# Designing an antibody Fv against a PAS domain-containing protein from Geovibrionaceae

Target sequence: METAVQKTREEVVEAFRMMWGTYPAPVMLITYKHEIVAVNELCASYGTPLGVKCSSLGEAGSHSHCVAAEARRSGKPARKVCYVPSMDMVYDGYWIPVEGEYMIHFGNDITEHVDAERYKNLR

Starting heavy chain (HC) and light chain (LC), each numbered sequentially: VH: QVQLQQSAAELARPGASVKMSCKASGYTFTDYKIHWVKQRPGQGLEWIGYIKPENGDTEYNQNFKDKTTLTADKSSSTAYMQLNSLTSEDSAVYYCARGIDDDILGYWGQGTLVTVSA VL: DIVLTQSPASLAVSLGQRATISCRASESNREVRMGSKNWFQQTPGQPPKLLIYGASFLNSGVPARFSGSGSGTDFSLNIHPMEEDDTAMYFCQQIVLSRQTFGGGTKLEIK

All structures and effects on binding were computed, so they are plausible estimates rather than measurements.

## Step 1: LC E31K, M34F and L97N

All three original residues packed against target Tyr46. LC Met34 also touched target Met87, and LC Leu97 formed a backbone hydrogen bond with target Ser45. The edits were likely a large setback and were dropped. No reliable complex emerged, but disturbing three neighbours of one tyrosine may have been too much.

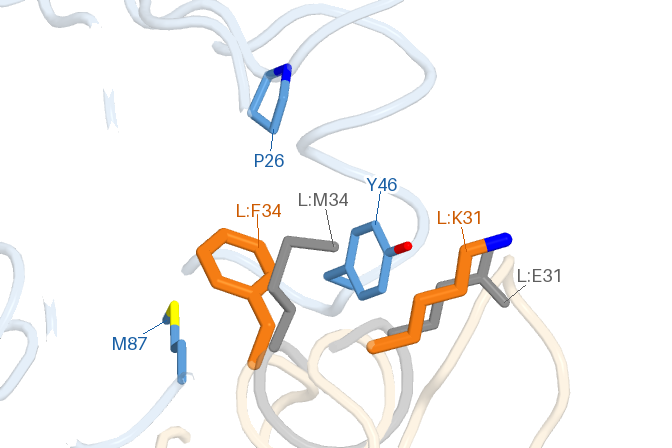
LC M34F and E31K near target Pro26, Tyr46 and Met87, with old side chains gray, new ones orange and target residues blue. Here and below, any dashes link polar atoms that lie close in one sampled model; some don't hold up in repeat predictions, and the text doesn't count them.

## Step 2: HC D101Y and LC L97P

HC Asp101, in CDR-H3, touched target Leu50 and hydrogen-bonded to its backbone, while LC Leu97, in CDR-L3, held target Ser45 and Tyr46. Our model suggested that the pair hindered recognition, and it was discarded. HC Tyr101 kept its bond, but LC positions 97 and 98 both lost theirs to target Ser45. Proline lacks an amide hydrogen and restricts the backbone, which could explain this.

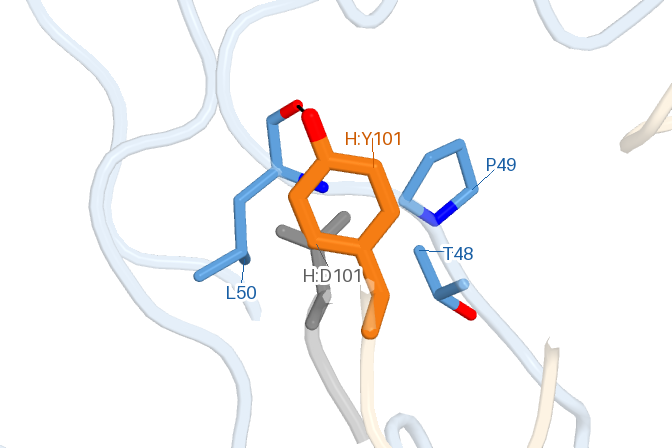
HC D101Y beside target Thr48, Pro49 and Leu50.

## Step 3: HC D101S and LC S98H

The original residues bonded to the backbones of target Leu50 and Ser45, respectively. The edits left an about equally good predicted binder and were not kept. HC Ser101 only grazed the target, whereas LC His98 retained its bond and added packing on target Ala44 and Ser45. Gains and losses may have cancelled.

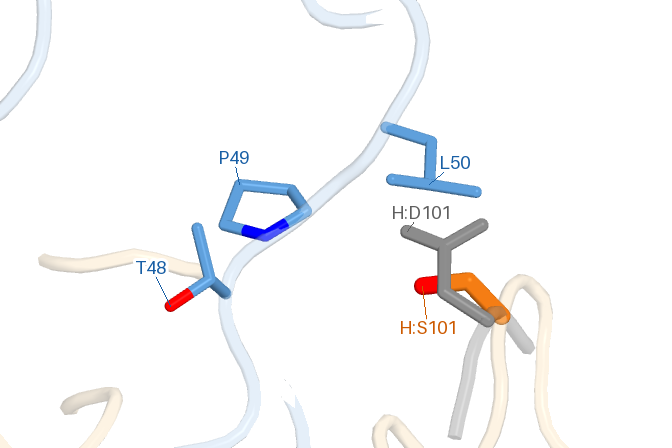
HC D101S beside target Thr48, Pro49 and Leu50.

## Step 4: HC I104A and LC L97I

HC Ile104 lay against target Gly47 and Pro49, and LC Leu97 against target Tyr46. Were the binder to take on these edits, the predicted result would be a large loss of binding, so both were rejected. The complex could not be placed confidently. Alanine offers less hydrophobic surface and isoleucine branches close to the backbone, so either might have spoiled the fit.

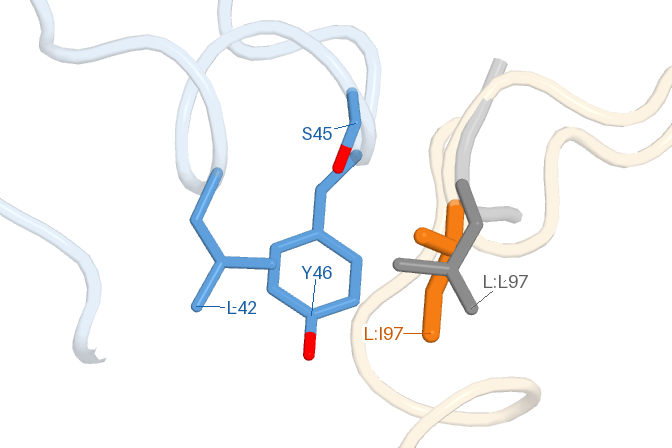
LC L97I beside target Leu42, Ser45 and Tyr46.

## Step 5: LC E31L, F57H and L97A

LC Glu31 and Leu97 touched target Tyr46, while LC Phe57, in CDR-L2, covered target Pro49, Val52, Ser56 and Leu57. This combination was likely a major setback and was abandoned. As in step 1, changing LC positions 31 and 97 together gave no dependable structure, hinting that the packing around target Tyr46 mattered.

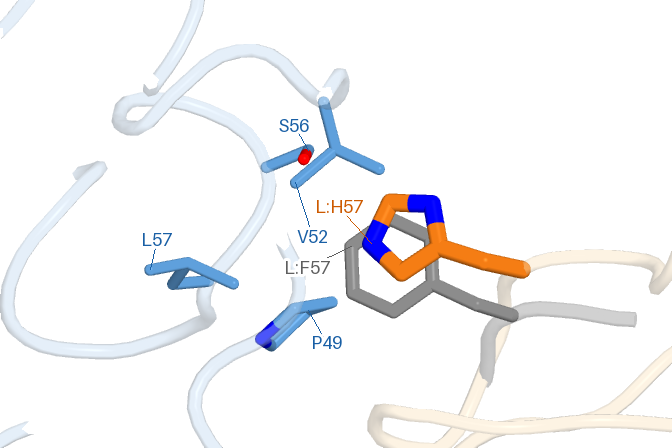
LC F57H among target Pro49, Val52, Ser56 and Leu57.

## Step 6: LC F57N and S98G

LC Phe57 covered the patch around target Val52, and LC Ser98 bonded to target Ser45. Our model suggested that the edits scarcely affected recognition, and the working design stood. LC Asn57 traded some packing for a hydrogen bond to target Ser56. LC Gly98 kept its backbone bond, which needs no side chain.

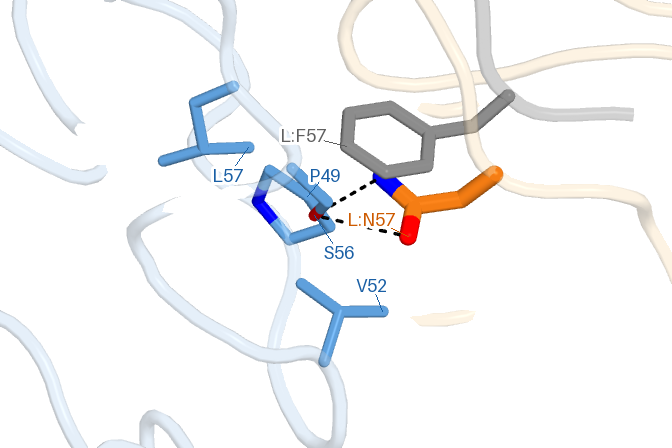
LC F57N among target Pro49, Val52, Ser56 and Leu57.

## Step 7: HC D101N and LC F57H

HC Asp101 bonded to target Leu50, and LC Phe57 packed around target Val52. The predicted binder was about as strong as before, so neither edit was retained. HC Asn101 kept its packing but lost the bond. LC His57 touched target Val52 and hydrogen-bonded to Ser56, suggesting again that a polar contact could replace some hydrophobic coverage.

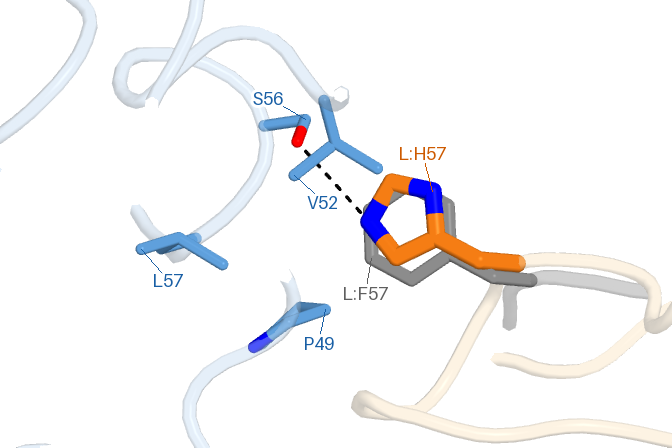
LC F57H among target Pro49, Val52, Ser56 and Leu57.

## Step 8: HC D103E with LC A55T and L97Y

HC Asp103 brushed target Ala44 and Ser45, LC Ala55 had no stable contact, and LC Leu97 held target Ser45 and Tyr46. Taking on these edits brought a predicted improvement in binding, and all three entered the working design.

LC Tyr97 preserved the leucine's contacts and also reached target Leu42, while the other two residues still contributed little contact. The ring's longer reach was a plausible cause, although it was not tested alone.

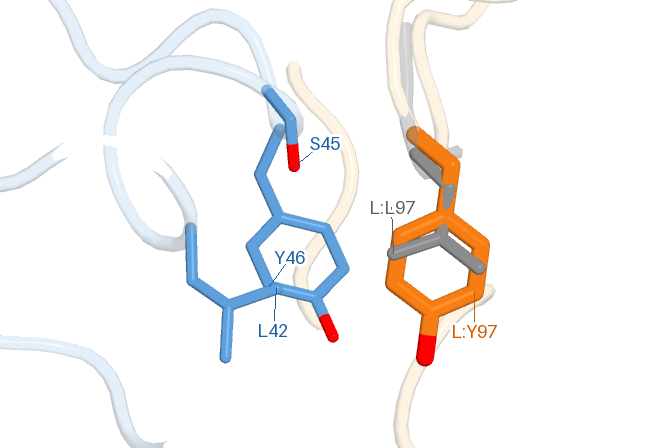
LC L97Y beside target Leu42, Ser45 and Tyr46.

## Step 9: HC D101E with LC Y53N and Y97H

HC Asp101 bonded to target Leu50, framework residue LC Tyr53 rested on target Pro49, and LC Tyr97 packed on target Leu42 and Tyr46. The edits were likely a setback and were dropped. HC Glu101 lost the hydrogen bond, LC Asn53 hardly reached the proline, and LC His97 kept only its backbone bond. Any of these losses could have contributed.

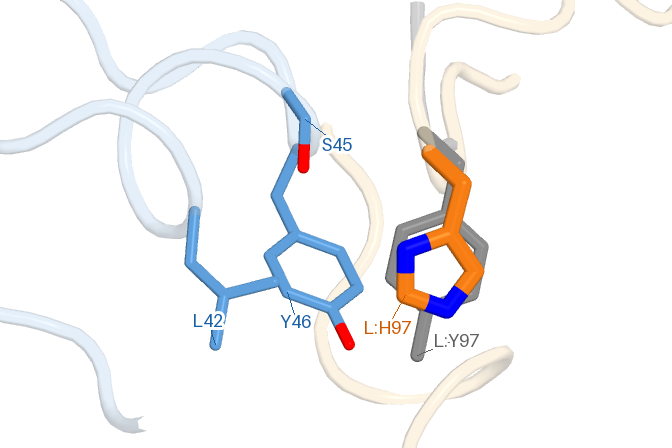
LC Y97H beside target Leu42, Ser45 and Tyr46.

## Step 10: HC D101V and LC G35D

HC Asp101 bonded to target Leu50, and LC Gly35, in CDR-L1, lightly touched target Tyr46. Our model suggested that the pair severely hindered recognition, so it was rejected. No trustworthy arrangement was found. Valine's side chain cannot hydrogen-bond, and aspartate may have crowded or strained the loop where glycine had fitted.

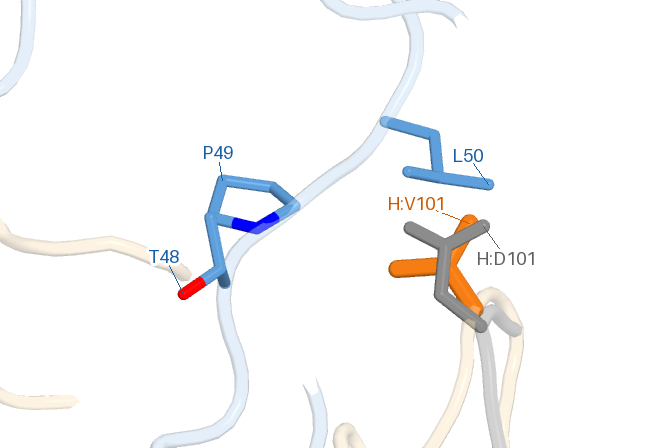
HC D101V, overlaid on the earlier design's pose, beside target Thr48, Pro49 and Leu50.

## Step 11: HC I104F with LC Y97I and S98N

HC Ile104 packed on target Gly47 and Pro49, LC Tyr97 packed on target Leu42 and Tyr46, and LC Ser98 bonded to target Ser45. The edits left a much weaker predicted binder and were discarded. HC Phe104 added target Thr48, and both backbone bonds to Ser45 survived, but LC Ile97 lost target Leu42. These modest changes did not explain so large a decline.

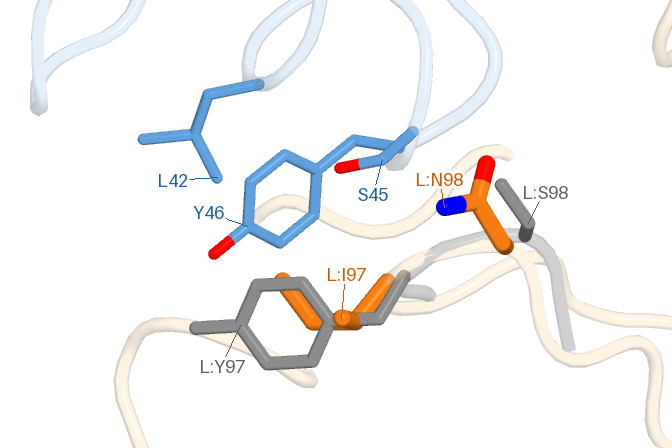
LC Y97I and S98N beside target Leu42, Ser45 and Tyr46.

## Step 12: HC D101N and LC F57N

HC Asp101 still held target Leu50, and LC Phe57 still covered the patch around target Val52. Adopting both edits improved predicted binding, and they joined the working design.

HC Asn101 kept the bond this time and added packing on target Pro49. LC Asn57 touched target Val52 and bonded to Ser56, while LC Arg30 gained bonds to the backbone of target Met87 and Asp88. Each edit had appeared in a neutral pair (steps 6 and 7), so the benefit presumably depended on their combination or on the step 8 edits.

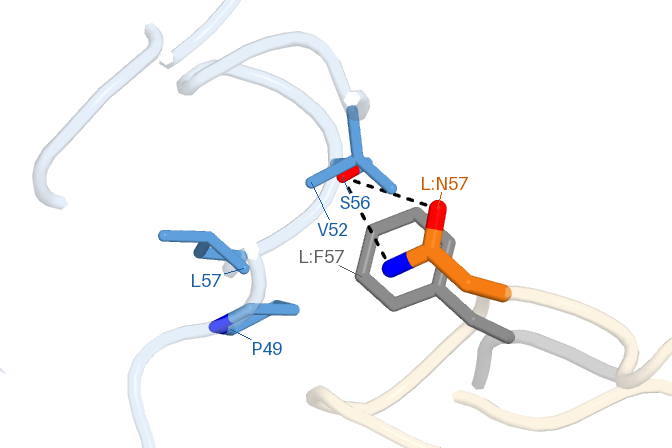
LC F57N among target Pro49, Val52, Ser56 and Leu57.

## Step 13: LC M34Y and V96F

LC Met34 by now touched target Pro26, Tyr46 and Met87, and LC Val96 touched target Tyr46. The pair was likely an improvement and was carried forward. Both rings kept the same partners, and LC Glu31 gained a hydrogen bond to target Tyr46. Larger aromatic side chains may have enclosed that tyrosine more snugly, though their individual effects were not separated.

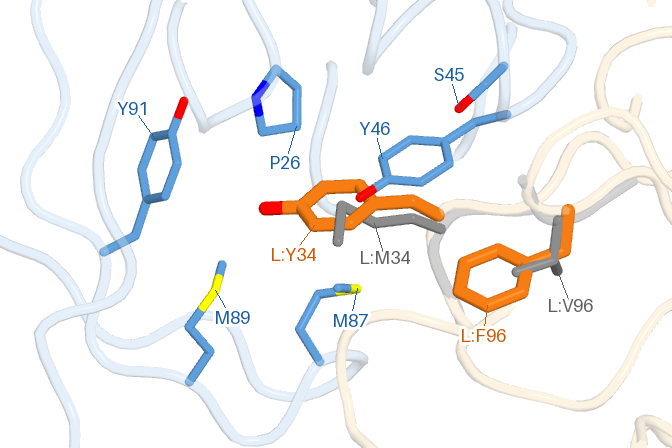
LC M34Y and V96F near target Pro26, Ser45, Tyr46, Met87, Met89 and Tyr91.

## Step 14: HC E54Y and LC N29S

Neither HC Glu54, in CDR-H2, nor LC Asn29, in CDR-L1, touched the target consistently. Our model suggested that the edits greatly hindered recognition, and they were rejected. No credible complex formed. Direct contacts offered no explanation, although an effect on loop shape was possible.

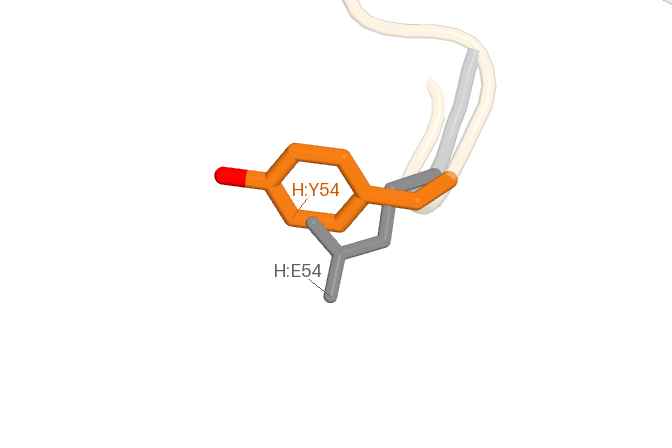
HC E54Y, overlaid on the earlier design's pose, with no target residue close enough to be drawn.

## What the target wants from a binder

The best design came from step 13 and was predicted to bind far better than the start, with a confidently modelled interface. It carried HC D101N and D103E, and LC M34Y, A55T, F57N, V96F and L97Y.

Final sequences: VH: QVQLQQSAAELARPGASVKMSCKASGYTFTDYKIHWVKQRPGQGLEWIGYIKPENGDTEYNQNFKDKTTLTADKSSSTAYMQLNSLTSEDSAVYYCARGINDEILGYWGQGTLVTVSA VL: DIVLTQSPASLAVSLGQRATISCRASESNREVRYGSKNWFQQTPGQPPKLLIYGTSNLNSGVPARFSGSGSGTDFSLNIHPMEEDDTAMYFCQQIFYSRQTFGGGTKLEIK

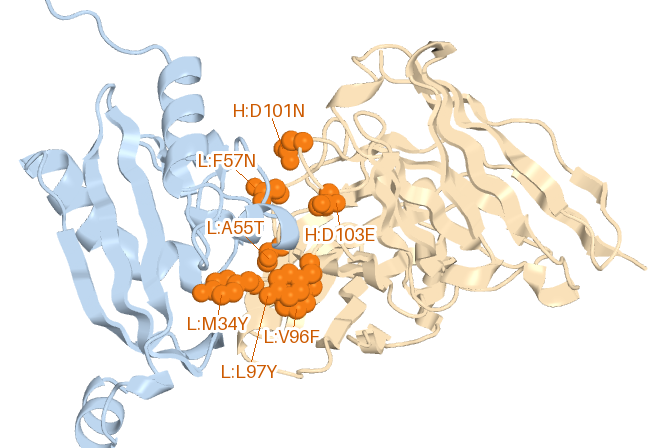
The final complex, with the target pale blue, the binder pale orange and side chains that differ from the start as orange spheres.

The predictions favored enclosing target Tyr46 with aromatic residues at LC 34, 96 and 97, alongside LC Ile95 and a hydrogen bond from LC Glu31. Tyrosine at LC 97 also reached target Leu42. Backbone bonds from LC 97 and 98 to target Ser45, and from LC Ser36 to target Tyr46, anchored this region.

Nearby, they favored hydrophobic cover of target Pro49 by HC Ile104 and LC Tyr53, with asparagines at HC 101 and LC 57 bonding to target Leu50 and Ser56. Positively charged LC Arg30 complemented target Asp109 and Glu112.

The predictions disfavored designs with proline, isoleucine, alanine, asparagine or histidine at LC 97, and those replacing LC Glu31, Gly35 or Tyr53, or HC Ile104. Even edits outside the contact surface could be costly. Because edits always came in groups, these preferences applied more firmly to combinations than to single residues.